# Reading an antibody interface: substitutions against a bacterial DUF433 protein

## The starting design

The starting design is an antibody Fv set against a bacterial DUF433 domain-containing protein. All structures and binding effects described here are computed estimates that only experiments could confirm.

Target sequence: MVSEATYPHVTINSKGRPCIDGTRHRVIDIAADHVAHGYSAAQIVEHYPDLTPAQVHAALAYYYDHQDAMDADLMASYSASEHLRGQHTLHPKLAAARQTD

Starting Fv: VH: EVQLQESGPSLVKPSQTLSLTCSVTGDSITSRAWSWIRKFPGNKLEYMGYINYDERTYYHPSLKSRISITRDTSKNQYYLQLNSVTTEDTATYYCASLTGFVWGAGTTVTVSS VL: DIVLTQSPATLSVTPGDSVSLSCRASQSIERRLHWYQQKSHESPRLLIKYATTLVSGIPSRFSGSGSGTDFTLSINSVETEDFGMYFCQQAMQLPPTFGGGTKLEIK

The two are predicted to dock like this:
Amino acid sequence: MVSEATYPHVTINSKGRPCIDGTRHRVIDIAADHVAHGYSAAQIVEHYPDLTPAQVHAALAYYYDHQDAMDADLMASYSASEHLRGQHTLHPKLAAARQTD
Amino acid sequence: EVQLQESGPSLVKPSQTLSLTCSVTGDSITSRAWSWIRKFPGNKLEYMGYINYDERTYYHPSLKSRISITRDTSKNQYYLQLNSVTTEDTATYYCASLTGFVWGAGTTVTVSS
Amino acid sequence: DIVLTQSPATLSVTPGDSVSLSCRASQSIERRLHWYQQKSHESPRLLIKYATTLVSGIPSRFSGSGSGTDFTLSINSVETEDFGMYFCQQAMQLPPTFGGGTKLEIK
């Protein structure tokens, strides 16, 4: 018996995150485009040349079936990225201070 | 139909630990992320933290040193522990699903000598 | 932390009036804003998700608009059951934060 993902086109990557199989796109990124930026599934498909309608709809179906957890991950992912990556774009004065180790 | 019910003491003394239980019916505790939210006198709401389906937690930074959120899947319950309470922790405490679709009725906890 | 500023603090209206409640974020939160209603002695009730999506079971007289930093909850023809507190909540950055609320009361 193969115990794989229950969704066509969605797999769990090595970091435990849902992804569109065969691509670098995470389900959470497709979800953000849809709910946070207001893009329809059709608009998402048009903006990603490497994604098919089946892949996008599978990612959104996964999102809605796991919405509480995915919404938690959206907030956690944004907060972690903003905290760490934002230091990369800090005002030169603040960035210089942090470079002193 | 999913329902949440808070239970626990209505009065806690300063420096003690506040312990609350949220009982969930109509859904499995492992199917969602679950939150604790409190409302202070004066109608100010504070998101305290959540526990995800895989038990990963988030805690508000101001509470991180004294808060714990855990669950028991066999009882279909999740819990709040808040250590070293002060009168400033007096509030109505709510359990809720993370998306906010379902809330408990709330339980008022007074911290007083 | 992202600060949400709701205005006005109190809005006094007669049933049948149409009203708009404002929520302003201290930085862009895209569409990651939710609206709640809380009547006296009740728990909060989710009305709108992600700025514009009406929750199933909420009357269609409620609607949400906006993105970025400026958001509006509109109630078309207020009914007597609509009086109470309204809160916005940002769901972009941890910790999630709430606005201070708008009290909708009978004139």

Numbering runs sequentially along each chain rather than following an antibody scheme. Binder residues are labelled VH or VL.

The Fv lies along a helical stretch of the target from Q67 to S79. VH covers the end carrying target D68, A69 and D73, while CDR-L3 covers target M75, Y78 and S79. Between them, VL K49 and VL Y50 meet target D71. CDR-L1 reaches a second patch, target A36 to G38, where a helix gives way to a loop.

Each variant is built on the current lead and compared with it. The starting design is the first lead.

## VL M92E

VL M92E is expected to reduce affinity. In CDR-L3, the methionine packs against target Y78, whereas the glutamate variant has no reliably modelled binding position. A charged carboxylate is plausibly a poor substitute for a flexible, nonpolar chain beside an aromatic ring.

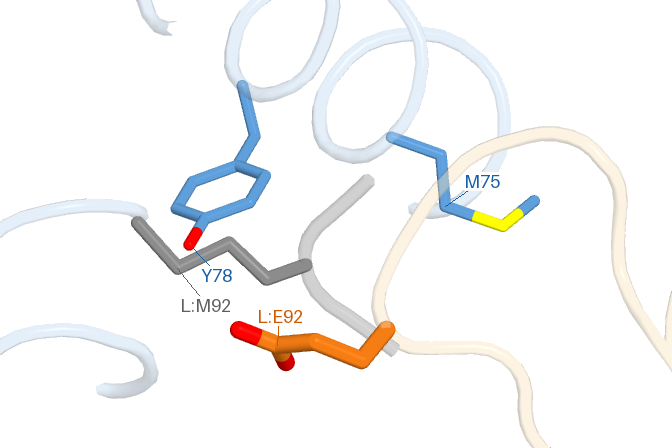
VL M92E near target M75 and Y78, with the old side chain gray, the new one orange and target residues blue. Only one of the repeated predictions is pictured each time, with dashes for its possible hydrogen bonds; only those that persist from model to model count as bonds in the text.

## VL L94M

Predicted affinity also falls with VL L94M. This CDR-L3 leucine rests on target M75, A76 and S79, and its backbone hydrogen-bonds to S79. The variant cannot be placed with confidence. Since both residues are hydrophobic, the branched shape of leucine may be what matters.

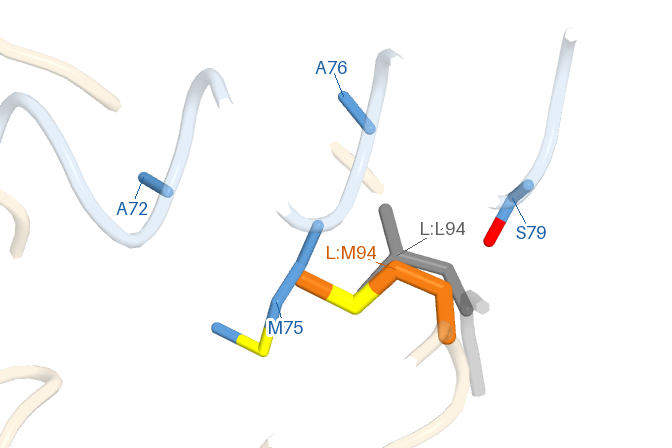
VL L94M beside target A72, M75, A76 and S79.

## VL A91W

VL A91W is expected to reduce affinity greatly. The alanine, also in CDR-L3, only grazes target M75, and tryptophan leaves the complex without a dependable arrangement. Light contact need not mean spare room, and the indole probably does not fit.

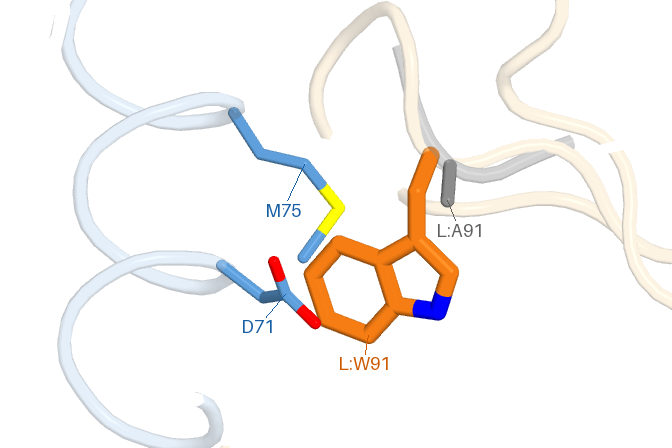
VL A91W laid onto the earlier design's pose, with target D71 and M75.

## VL R31W

With VL R31W, affinity is expected to drop. The CDR-L1 arginine touches target A36 and G38 and makes a backbone-to-backbone hydrogen bond with A36. Tryptophan packs on target V35 and A36 and hydrogen-bonds to their backbones. However, VL E30 loses its hold on target H37, and VL R32 leaves target A36. The ring seems to gain its contacts at its neighbors' expense.

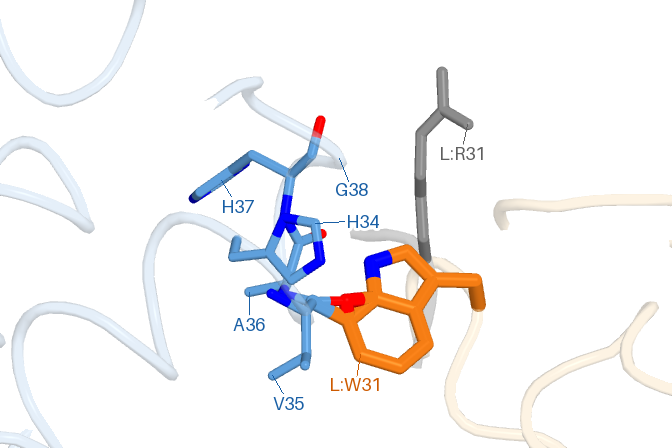
VL R31W alongside target residues H34 to G38.

## VH L98W

A large reduction in affinity is predicted for VH L98W. This CDR-H3 leucine sits centrally, against target D68, D71, A72 and M75. No credible binding geometry emerges for tryptophan, which likely overfills a space that leucine already occupies well.

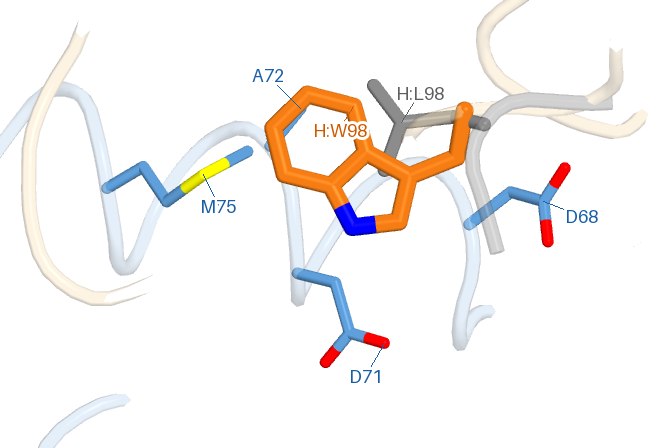
VH L98W laid onto the earlier design's pose, with target D68, D71, A72 and M75.

## VL E30L/Y50F

Together, VL E30L/Y50F are expected to reduce affinity. In CDR-L1, leucine packs on target A36 and H37 but cannot make glutamate's hydrogen bond to H37. In CDR-L2, tyrosine packs on target V35 and D71 and hydrogen-bonds to D71, whereas phenylalanine merely brushes target Q67. The salt bridge from framework residue VL K49 to target D71 also disappears. Polar links are lost at two sites, so either substitution could be responsible.

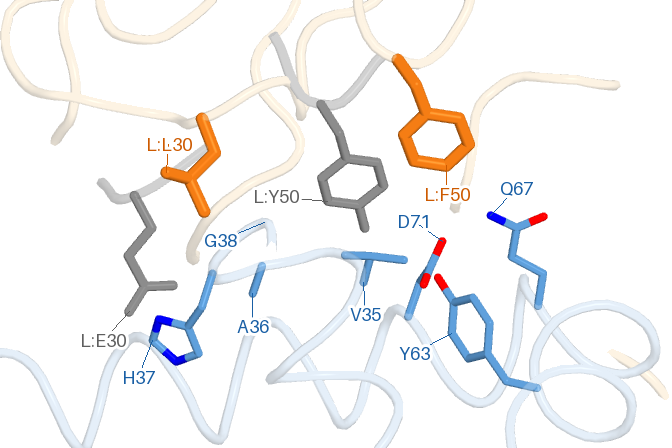
VL E30L/Y50F with target residues including V35, A36, H37, Q67 and D71.

## VH S97K and VL Q93L

Combining VH S97K with VL Q93L is expected to reduce affinity sharply. Beforehand, the CDR-H3 serine lightly touches target D68 and the CDR-L3 glutamine packs on target Y78. Afterward, the Fv's placement is uncertain. Lysine might seem a natural partner for aspartate, but it also needs room. This variant alone cannot separate the two effects.

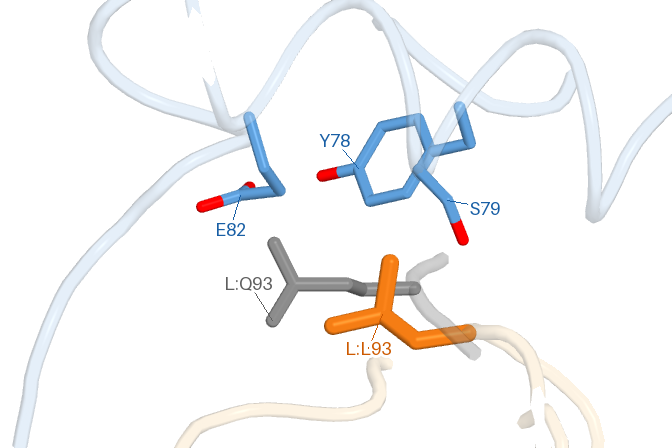
VL Q93L near target Y78, S79 and E82.

## VH A33Q/R56N

VH A33Q/R56N brings a steep fall in expected affinity. The CDR-H1 alanine lies against target D68, and the CDR-H2 arginine forms a salt bridge with target D73, although it also sits near the like-charged target R17. The variant has no trustworthy docked structure. Crowding by glutamine and loss of the arginine's charge are both plausible causes.

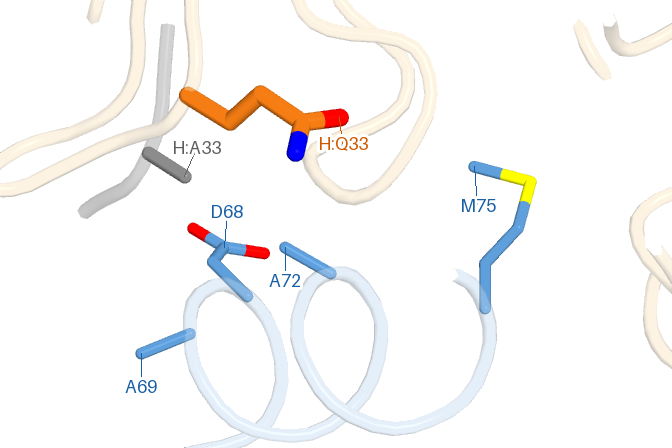
VH A33Q with target D68, A69, A72 and M75.

## VH F101Y and VL R31M

VH F101Y with VL R31M is expected to enhance affinity. In CDR-H3, phenylalanine has no stable target contact, while tyrosine just reaches target Q67. The VL methionine keeps the packing and backbone hydrogen bond at target A36 but gives up target G38. These modest shifts do not clearly explain the gain or assign it to one substitution, though they suggest VL position 31 can do without a charge. Both are carried forward in the new lead.

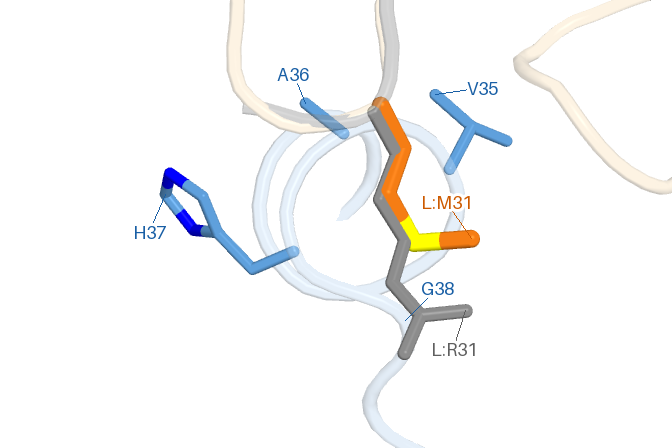
VL R31M beside target V35, A36, H37 and G38.

## VH T99R and VL R32W

Affinity is expected to decline strongly with VH T99R and VL R32W. In the current lead, the CDR-H3 threonine hydrogen-bonds to target D68 through both backbone and side chain, and packs on target D68 and D71. The CDR-L1 arginine rests on target A36. The variant yields no convincing complex. Both replacements add bulk at existing contacts, which may outweigh any attraction between the new arginine and the aspartates.

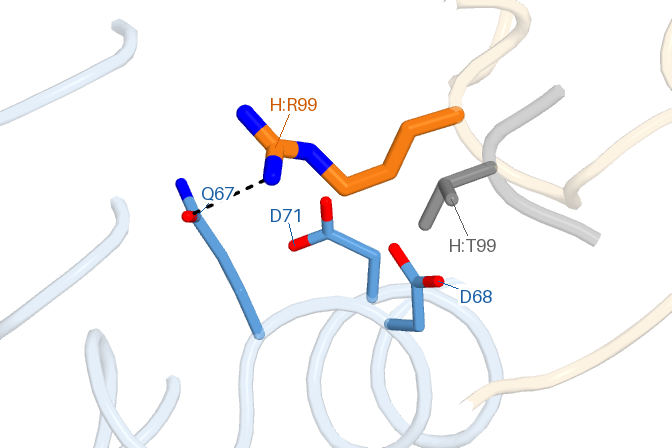
VH T99R near target Q67, D68 and D71.

## VL Y50K/M92I

VL Y50K/M92I is likewise expected to reduce affinity greatly. It replaces the tyrosine that engages target V35 and D71 and the methionine lying on target Y78, leaving the binding mode unresolved. Lysine could in principle pair with D71, but it lacks the ring's packing surface and would sit next to VL K49. Isoleucine's branching may also be unsuitable.

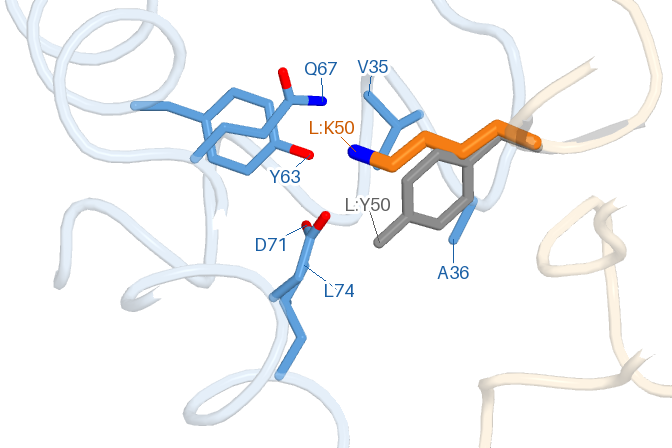
VL Y50K laid onto the earlier design's pose, with target residues including V35, Q67, D71 and L74.

## VH Y53E and VL M92V

For VH Y53E with VL M92V, the predicted reduction in affinity is again large. The original CDR-H2 tyrosine packs on target A69 and the methionine on target Y78, but the variant's contacts cannot be assigned reliably. Glutamate brings negative charge toward an already acidic helix, and valine may be too short to reach Y78. Either could contribute.

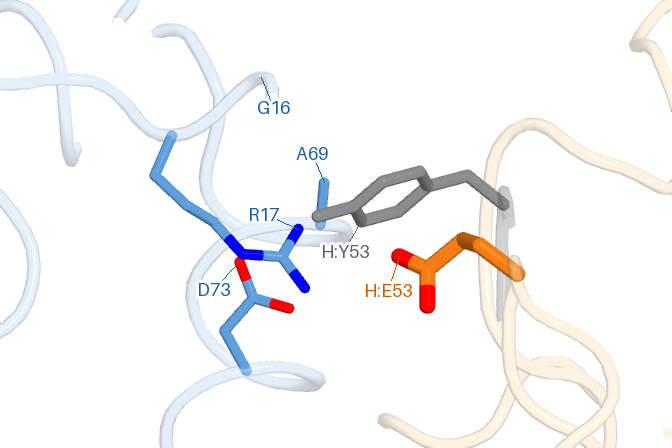
VH Y53E with target G16, R17, A69 and D73.

## VH T99S

VH T99S is expected to enhance affinity. Serine keeps both hydrogen bonds and the packing at target D68, while giving up threonine's packing on target D71. Elsewhere, VH R56 is no longer close to target R17. Removing a methyl group may let the hydroxyl settle more comfortably, and reduced charge repulsion may help. This variant becomes the current lead.

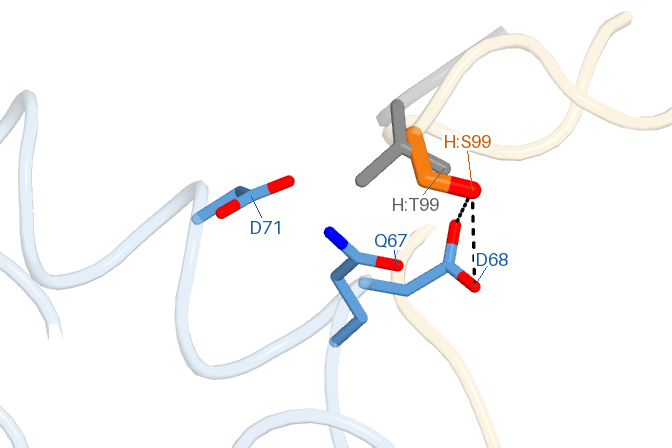
VH T99S beside target Q67, D68 and D71.

## VH S97T and VL Q93L

Pairing VH S97T with VL Q93L is expected to enhance affinity further. Threonine, like serine, makes only glancing contact with target D68. Leucine extends the VL contact from target Y78 alone to Y78, S79 and E82. That broader packing is an appealing explanation, but neither substitution is tested alone. Because VL Q93L is tolerated here, VH S97K becomes the likelier cause of the earlier loss, although the lead has changed since. Both substitutions join the lead.

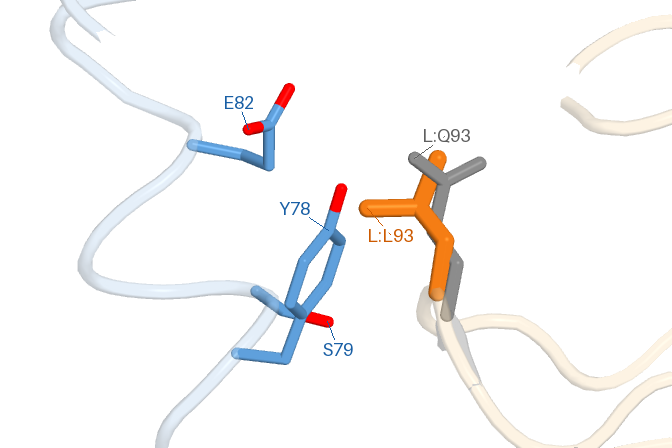
VL Q93L with target Y78, S79 and E82.

## VH R56K and VL E30L

A major loss of affinity is expected from VH R56K with VL E30L. Lysine keeps the positive charge but makes no lasting target contact, so the salt bridge to target D73 is gone. Arginine's longer reach and broader charged group may be needed. Leucine touches target H37 without hydrogen-bonding to it. VL M31 gains contact with that histidine, but VH L98 loses its packing on target D68, as does VL Y50 on target D71.

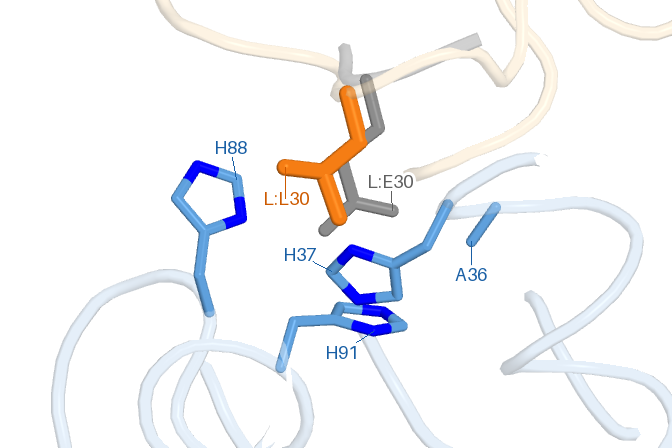
VL E30L with target A36, H37, H88 and H91.

## VH S99Y

VH S99Y is expected to reduce affinity substantially. In the current lead, serine hydrogen-bonds to the backbones of target Q67 and D68 and to the side chains of D68 and D71. Tyrosine engages only D71. VH Y50, N52 and Y53 gain hydrogen bonds around target A72 and D73, but VH R32 and A33 leave target D68, and VL E30 loses its bond to target H37. The large ring apparently shifts the interface, and the new bonds do not compensate.

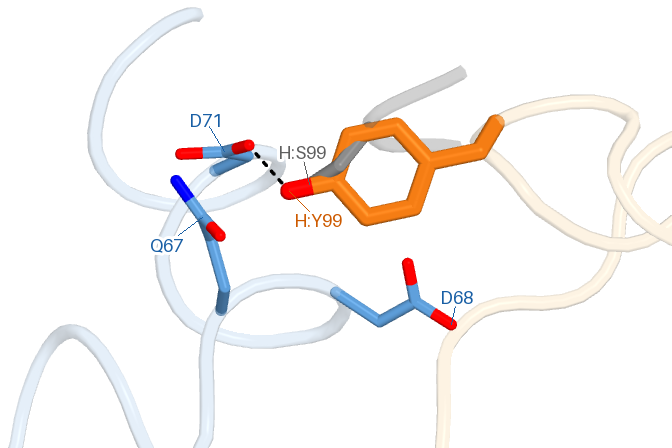
VH S99Y near target Q67, D68 and D71.

## VL E30L

On its own, VL E30L is expected to reduce affinity greatly. Glutamate packs against and hydrogen-bonds to target H37, while leucine only skims target A36. The backbone bonds from VL M31 to target A36 and from VH L98 to target D68 vanish, as does VH S99's packing on D68. This isolates a substitution previously seen only in pairs and suggests that the glutamate steadies contacts well beyond its own loop.

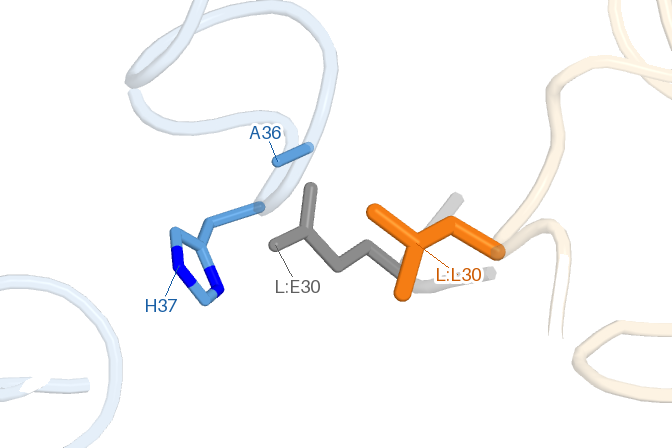
VL E30L beside target A36 and H37.

## VH Y101F and VL L94P

VH Y101F with VL L94P is predicted to reduce affinity by a wide margin. In the current lead, the tyrosine packs on and hydrogen-bonds to target Q67, whereas phenylalanine just grazes target D68. Proline retains only target M75 among leucine's partners and, lacking a backbone NH, cannot donate a hydrogen bond to target S79. VL R32 gains target Y78, but VH A33 and L98 lose contacts with target D68, and VH Y50 leaves target A72. The two substitutions' shares remain unknown.

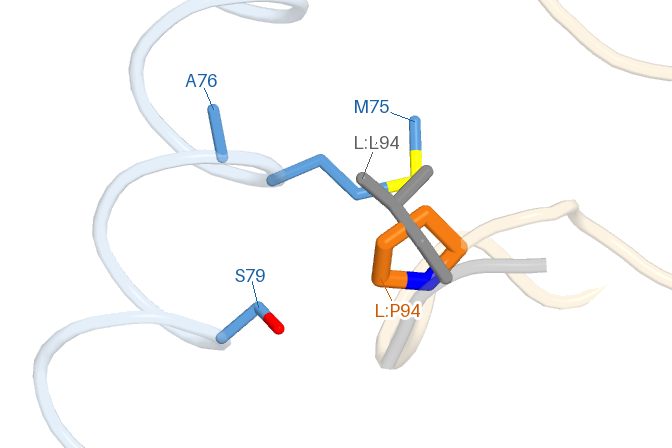
VL L94P with target M75, A76 and S79.

## The final design

The best design is the lead formed by VH S97T with VL Q93L. In all, it carries VH S97T/T99S/F101Y and VL R31M/Q93L. Its interface is confidently modelled, and its expected affinity is much higher than that of the starting design.

Final Fv: VH: EVQLQESGPSLVKPSQTLSLTCSVTGDSITSRAWSWIRKFPGNKLEYMGYINYDERTYYHPSLKSRISITRDTSKNQYYLQLNSVTTEDTATYYCATLSGYVWGAGTTVTVSS VL: DIVLTQSPATLSVTPGDSVSLSCRASQSIEMRLHWYQQKSHESPRLLIKYATTLVSGIPSRFSGSGSGTDFTLSINSVETEDFGMYFCQQAMLLPPTFGGGTKLEIK

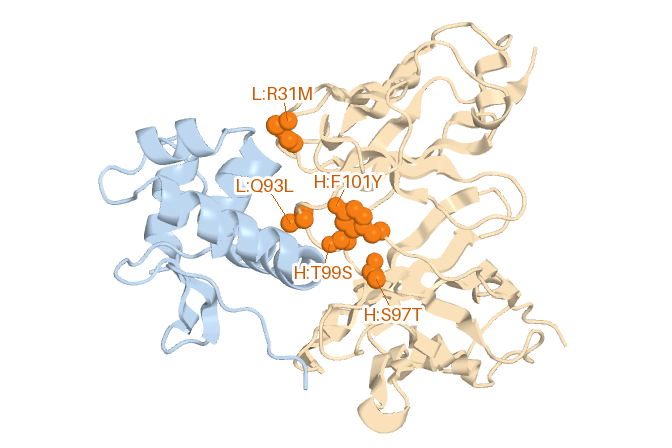
The whole final complex, with the target pale blue, the binder pale orange and side chains that differ from the start shown as orange spheres.

## What this target wants from a binder

Around target Q67, D68 and D71, the predictions favor a close fit with well-placed hydrogen bonds: a small hydroxyl side chain at VH 99 and leucine at VH 98, with tyrosine at VH 101 reaching Q67. The favored design also pairs VH R32 with target D68, VL K49 and Y50 with target D71, and VH R56 with target D73.

Along target M75 to E82, the predictions favor medium-sized nonpolar side chains, namely methionine at VL 92 and leucines at VL 93 and 94. At the second patch, they favor glutamate at VL 30 for target H37 and an intact backbone bond from VL 31 to target A36.

They argue against large aromatics at VL 31, VL 91, VH 98 and VH 99, and against trading hydrogen-bonding groups for nonpolar ones. Adding positive charge simply because the helix is acidic also finds no support, although those substitutions are only tested in pairs. The changes they favor are modest ones that preserve the existing polar network.